Scientist: The binder covers a mostly helical surface of an EthD domain-containing protein from leotiomyceta, where hydrophobic side chains lie beside polar and charged ones.

The target sequence is: MSSAPALKGPAPKPGRYVKISIFLRKLPHITDEYFHAYWANNHIIPALANKLFVEKVRRYNQHHITPELREQIQATGVPALDYDGVAEVWVDSLEDWKAISQDKDFIKAILPDEDHFLLKPNTFQIGYDNLVIGDEWQPKVA

The starting minibinder is: MIEDELTPIERRFYRALLKSFRAQFADKGEALERAIEELEEIANSEDFDGRKATELAWKAKRQ

Backbone model:
């Protein structure tokens, strides 16, 4: 095994925003179509209805993992994660995310709604982006 | 006026968002639940473009 090449620079700085990724699995007795439609159109409502969420979240994206795309990656034989979606939320700090996630109105609206389509528990990942290719996005006016 | 630039269905959604924020400020849980139900009804209609929901929420937060 060859030795590792020399580094050409330091690790990237933490990005402007903290990214929280929340990995979702659908309930076994609903269809994939129902899961993706409910998540896209119904489940976003409690979040958008919450003033603290809308004030603190700089970007919210839904990564939809459909049966067709899952089949395509599985056909290649590469190792792949077994989730149906990933919610991606960018905030200025973990403190902001904690404030949102502990807000009583958010909890009261979000947690019961998850029972309609999610197989719990959800799995979380937190990190920073280092954009290598693509255009940077700008948050809507704060 | 922001509402003048919205379609009728978008205006209903925007006003329901304002209701939800006001209910939270007033700590009125039943009013919040009704506002969320109204938002869900509008979002499920075939006339509503769900891609506009986030934009409308950002407009409403300036309230």
């Amino acid at each position: 095994m060859s030795s590792a090449p020399a580094l050409k620079g330091p690790a990237p700085k933490p990005g402007r925003y903290v990214k929280i990724s929340i990995f979702l699995r659908k309930l076994p007795h609903i269809t994939d179509e129902y899961f993706h439609a409910y998540w896209a159109n119904n489940h976003i409502i409690p979040a958008l209805a919450n003033k603290l969420f809308v004030e603190k979240v700089r970007r919210y994206n839904q990564h939809h993992i459909t049966p067709e795309l899952r089949e395509q990656i599985q056909a290649t034989g590469v190792p792949a994660l077994d989730y149906d979606g990933v919610a991606e939320v960018w905030v200025d700090s973990l403190e902001d995310w904690k404030a949102i996630s502990q807000d009583k109105d958010f909890i009261k609206a979000i947690l019961p709604d998850e029972d309609h389509f999610l197989l719990k528990p959800n799995t979380f990942q937190i990190g920073y982006d280092n954009l290598v290719i693509g255009d940077e996005w700008q948050p809507k006016v704060a | 006026m922001i509402e003048d630039e919205l379609t009728p269905i978008e205006r209903r959604f925007y006003r329901a968002l304002l209701k939800s924020f006001r209910a939270q400020f007033a700590d009125k849980g039943e009013a919040l639940e009704r506002a969320i139900e109204e938002l869900e009804e509008i979002a499920n209609s075939e006339d509503f473009d769900g891609r506009k929901a986030t934009e409308l929420a950002w407009k409403a937060k300036r309230q």

What is the basis for comparing its variants?

Colleague: Every structure is a computed prediction, and every outcome comes from scoring its interface, not from measurement.

Scientist: The first candidate changes binder helix 1, with L to V at position 17 and S to I at 20. What happens?

Colleague: L17 grazes target L48 and A49, while S20 rests on A49 and hydrogen-bonds to its backbone. The candidate ranks far worse than the start, with no reliable pose. Isoleucine lacks serine's hydroxyl, and both beta-branched replacements may strain the helix.

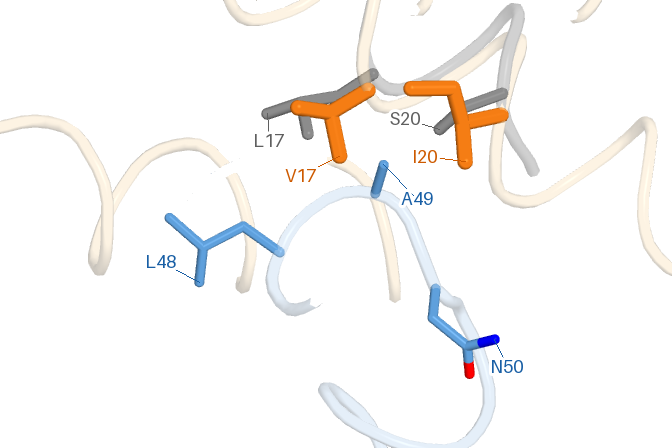
Binder S20I and L17V are overlaid on the earlier pose near target L48 and A49, with old side chains gray, new ones orange and target residues blue. These views use one predicted model apiece and draw its polar contacts as dashes; the description keeps to bonds found in a majority of the models.

Scientist: What about D to P at binder position 27, with K to L at 61?

Colleague: Loop residue D27 forms a salt bridge with target K104, and K61 in helix 3 contacts target K51 and V54. The pair is predicted to be strongly deleterious. Placement becomes uncertain, possibly from losing the bridge or stiffening the loop.

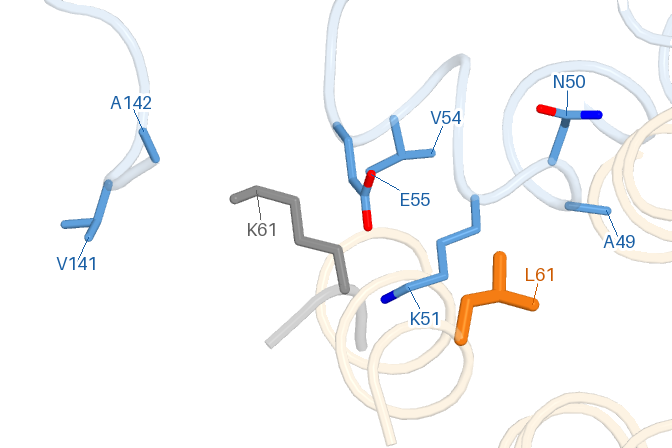
K61L is overlaid on the earlier pose near target K51 and V54.

Scientist: And T to W at position 54, in helix 3?

Colleague: T54 lightly touches target L48. Tryptophan ranks far lower and yields no dependable pose, suggesting there is too little room for its rings.

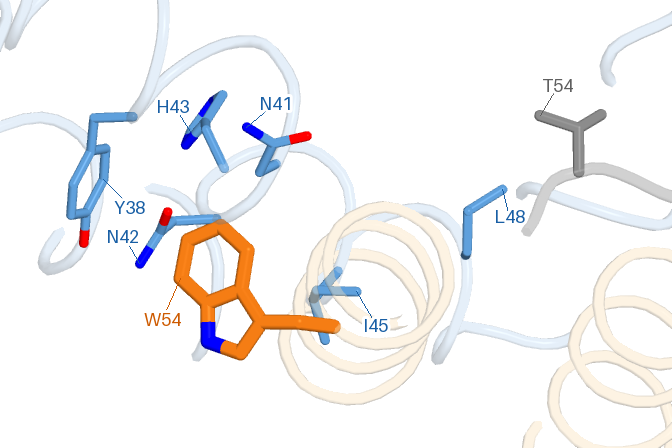
T54W is overlaid on the earlier pose near target I45 and L48.

Scientist: How about F to E at position 25, with G to P at 29?

Colleague: Neither F25 in helix 1 nor G29 in helix 2 steadily contacts the target. This candidate ranks better and becomes the running best. E25 forms a salt bridge with target K51, and P29 grazes target K108. Binder N44 gains a hydrogen bond to target N42, while binder E33 loses its bridge to K108. The new charge pair plausibly helps, though proline may contribute.

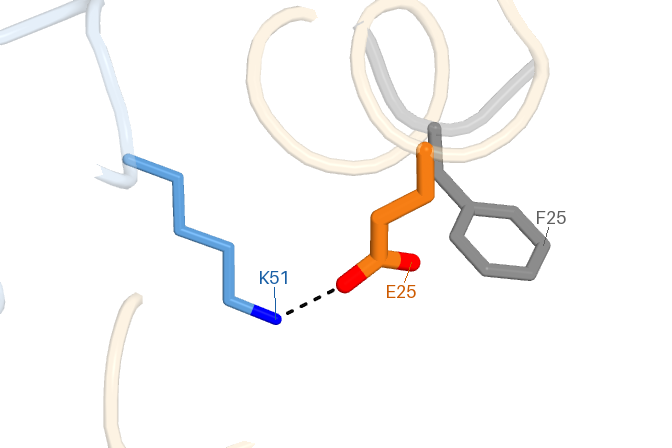
F25E is shown beside target K51.

Scientist: Next, D to Q at position 27 and L to R at 32?

Colleague: D27 pairs with target K104, and L32 in helix 2 lies against target D105. The result is inferior by the score. R32 still touches D105, but Q27 has no stable contact. Losing that bridge may outweigh the return of binder E33's bridge to target K108.

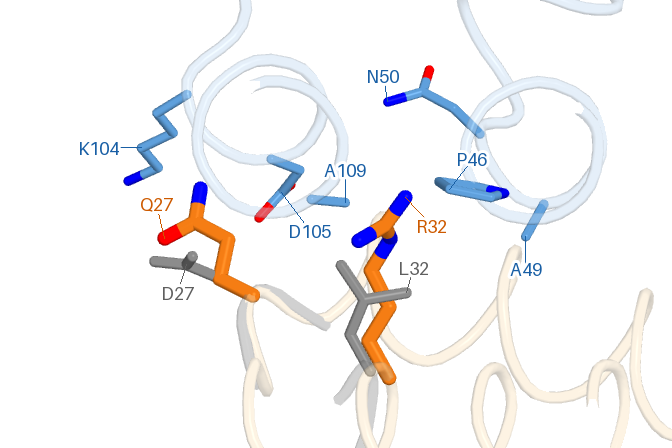
L32R and D27Q are shown near target K104 and D105.

Scientist: What of F to W at position 13, with L to S at 17?

Colleague: In helix 1, F13 leans on target I45, and L17 skims target L48 and A49. These substitutions are expected to hurt greatly, and no convincing pose emerges. Both candidates that shrink L17 fare badly, hinting at a packing role, but neither isolates it.

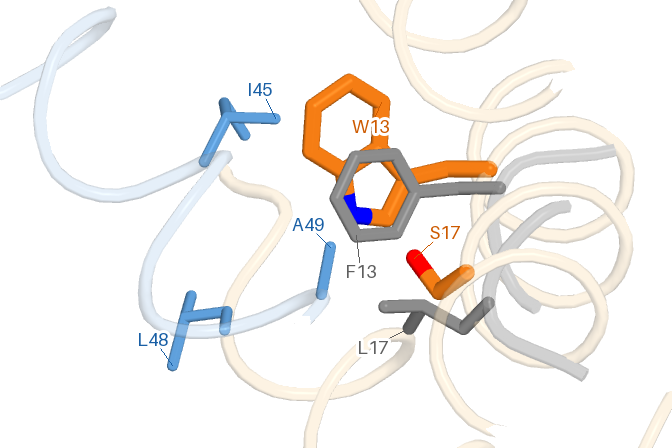
F13W and L17S are overlaid on the earlier pose near target I45, L48 and A49.

Scientist: And N to L at position 44, in helix 2?

Colleague: Binder N44 hydrogen-bonds to target N42. The substitution is predicted to be neutral and is not kept. Leucine only brushes N42, so that bond seems dispensable.

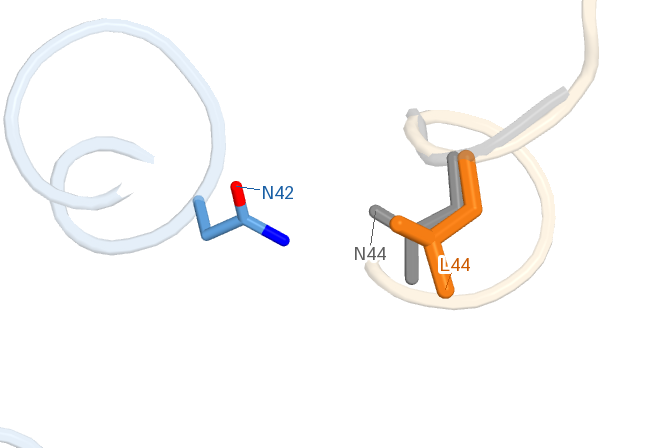
N44L is shown beside target N42.

Scientist: What does A to V at position 53 do?

Colleague: A53 in helix 3 just reaches target I44 and L48. Valine ranks worse. It settles against I44, but binder F13 and A43 lose contact with target I45, and binder N44 loses its hydrogen bond. The extra bulk may shift the binder.

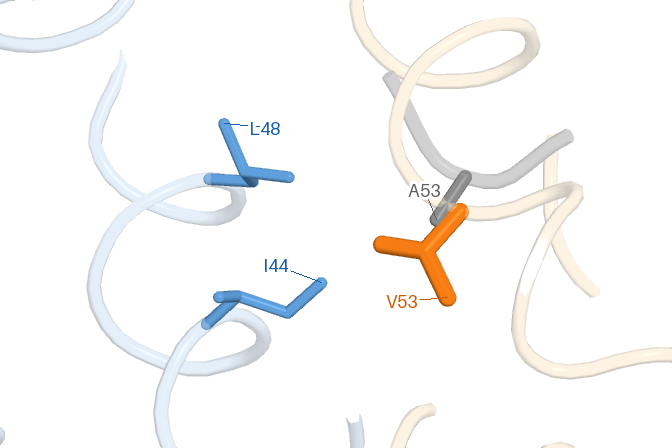
A53V is shown near target I44 and L48.

Scientist: Then E to M at position 40, with W to S at 58?

Colleague: E40 in helix 2 touches target I45, near the like charge of target D113. W58 in helix 3 lies on target K140, V141 and A142. The candidate is far inferior by the score and cannot be placed reliably. Losing bulk at 58 may outweigh any relief of repulsion.

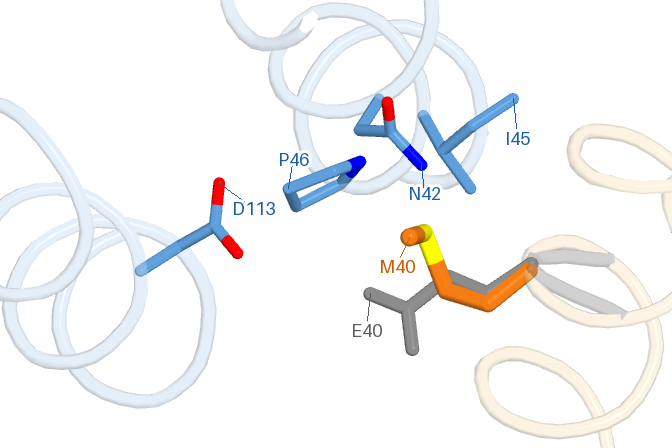
E40M is overlaid on the earlier pose near target I45 and D113.

Scientist: Suppose A to V at position 53 comes with R to W at 62?

Colleague: A53 grazes target I44 and L48, and R62, also in helix 3, grazes target V141 and A142. The pair ranks lower. Neither new residue holds a target contact, and binder N44 again loses its bond. Valine may be responsible, given its result alone.

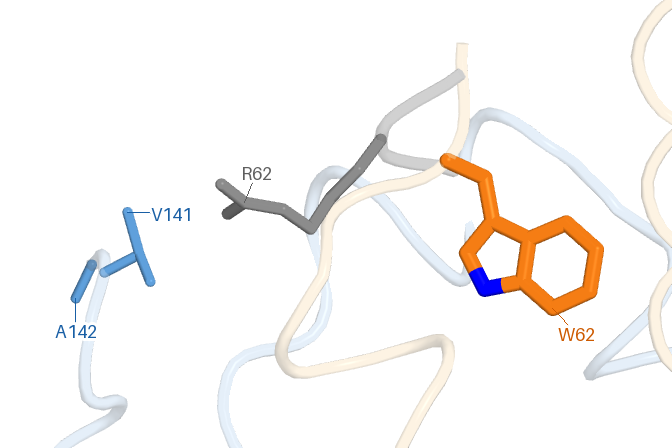
R62W is shown near target V141 and A142.

Scientist: What about T to A at position 54?

Colleague: Threonine makes only glancing contact with target L48. Alanine is predicted to be beneficial and joins the running best. It touches L48 just as lightly, while binder Q24 gains a hydrogen bond to target D103 and loses contacts with target A49 and N50. Alongside the tryptophan result, this suggests a small residue lets the helix seat better.

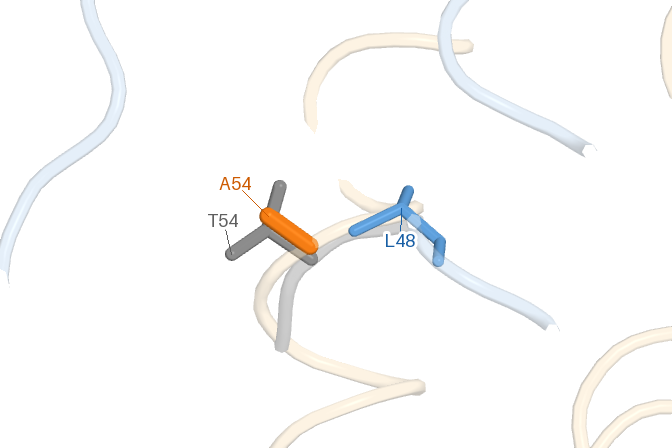
T54A is shown beside target L48.

Scientist: And N to Q at position 44, with W to M at 58?

Colleague: N44 bonds to target N42, and W58 rests on target K140. This candidate ranks higher, so both substitutions carry forward. Q44 has no lasting contact, while M58 packs against target V54. Binder F21 also reaches V54, and binder K61 bonds to its backbone, though binder F13 leaves target I45. Closer packing around V54 may explain the gain, but neither substitution is isolated.

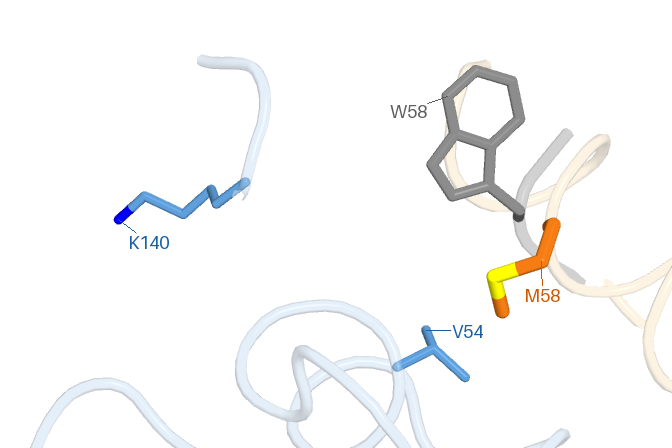
W58M is shown with target V54 and K140.

Scientist: How do Q to Y at position 24 and E to D at 33 fare?

Colleague: Q24 in helix 1 hydrogen-bonds to target N50, D103 and the K51 backbone. E33 in helix 2 skims target K108. The ranking is essentially unchanged, and the running best stays. Y24 keeps the D103 bond and spreads over neighbouring target residues, including L52, while D33 bridges to K108. These gains may offset the lost hydrogen bonds.

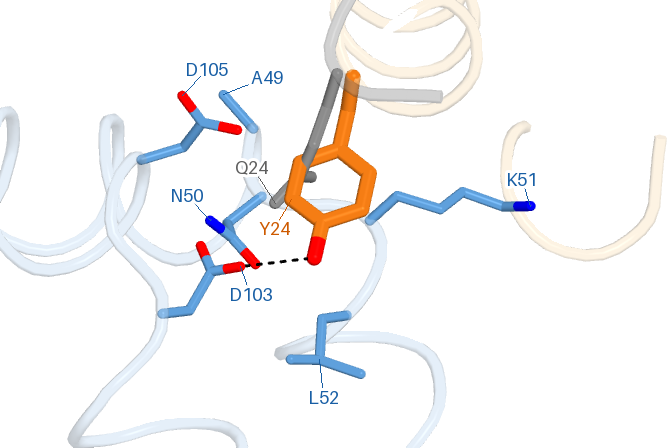
Q24Y is shown near target N50, K51, L52 and D103.

Scientist: Next, S to L at position 20 and E to N at 25?

Colleague: S20 bonds to the backbone of target A49, and E25 pairs with target K51. The candidate ranks much worse, without a trustworthy pose. Leucine cannot make that bond, and asparagine lacks the charge, so either loss could matter.

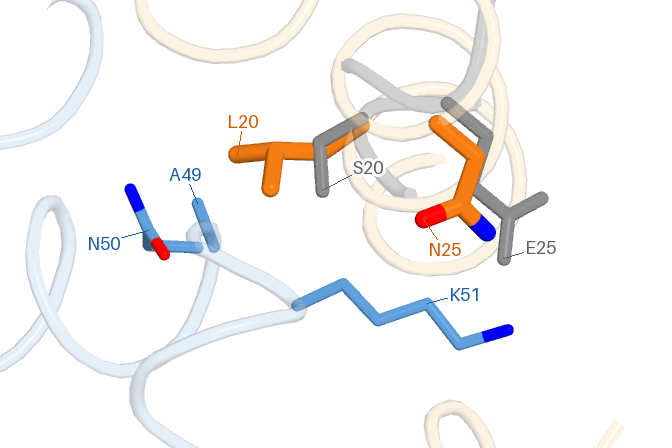
E25N and S20L are overlaid on the earlier pose near target A49 and K51.

Scientist: What about Q to E at position 24, with E to R at 40?

Colleague: Q24 bonds to target N50, K51 and D103, while E40 sits on target I45 near D113. The pair is expected to hurt. R40 bridges to D113, but E24 loses the N50 and D103 bonds. A negative charge near target D103 and D105 may cost more than the bridge returns.

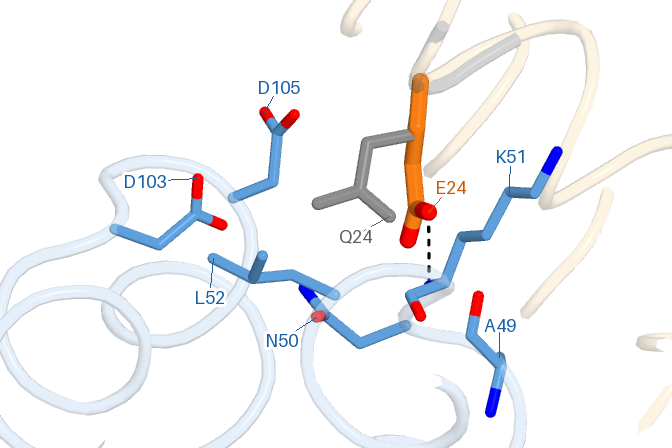
Q24E is shown near target N50, D103 and D105.

Scientist: And L to V at position 39, with M to F at 58?

Colleague: L39 in helix 2 covers target I45, and M58 meets target V54. This ranks far lower, with the binding pose unresolved. Valine may be too short, or phenylalanine too rigid for the contact methionine makes.

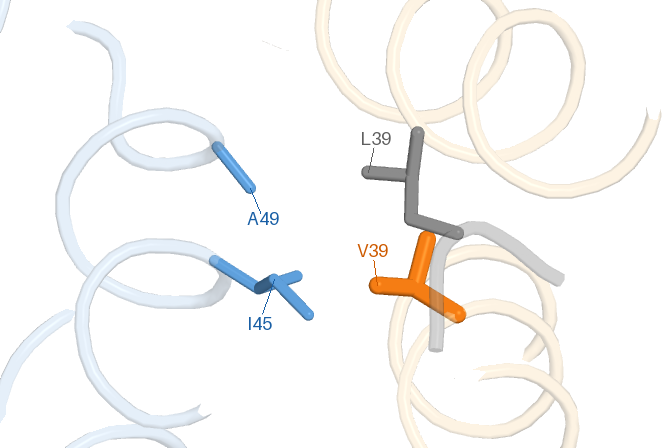
L39V is shown near target I45 and A49.

Scientist: What happens with L to E at position 18 and D to N at 49?

Colleague: L18 in helix 1 has no consistent target contact, and loop residue D49 brushes target N41. The combination is predicted to be highly deleterious. The new residues behave likewise, and binder F13 and A43 even regain target I45, so the contacts don't explain it. Glutamate might disturb the binder's own fold.

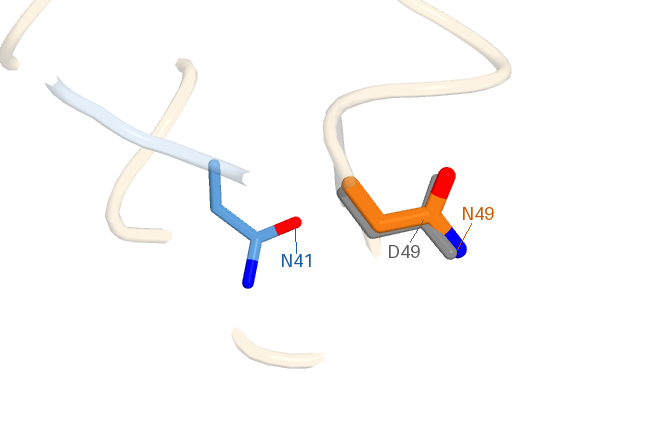
D49N is shown beside target N41.

Scientist: Which design is best overall?

Colleague: The one with F to E at position 25, G to P at 29, N to Q at 44, T to A at 54 and W to M at 58. It ranks far better than the start, with a confidently predicted interface.

Its sequence is: MIEDELTPIERRFYRALLKSFRAQEADKPEALERAIEELEEIAQSEDFDGRKAAELAMKAKRQ

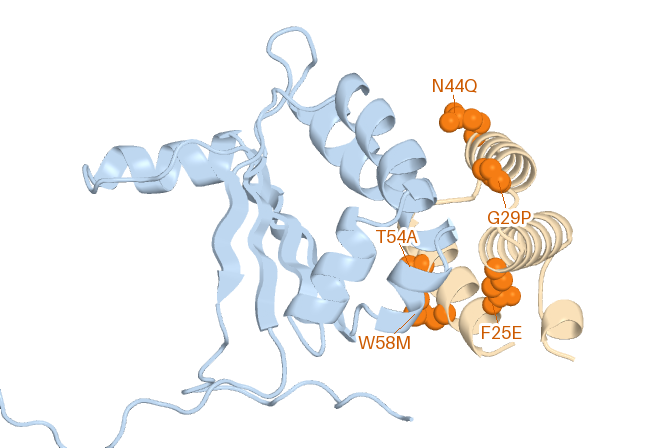
The final complex shows the target in pale blue and the binder in pale orange, with side chains that differ from the start as orange spheres.

Scientist: So what does this target want from a binder?

Colleague: The predictions favor hydrophobic cover for target I45, L48, A49 and V54, supplied by binder F21, I36, L39, A57 and a flexible M58, with small alanines at binder positions 53 and 54.

Around that patch, they favor serine at 20 for the target's A49 backbone, an uncharged hydrogen-bonding residue at 24, and acidic residues at 25 and 27 facing target K51 and K104.

They disfavor added bulk at 53 and 54. Judging only from paired substitutions, they also caution against large hydrophobic residues at 20, negative charge at 18 or 24, and shortening binder L17 or L39.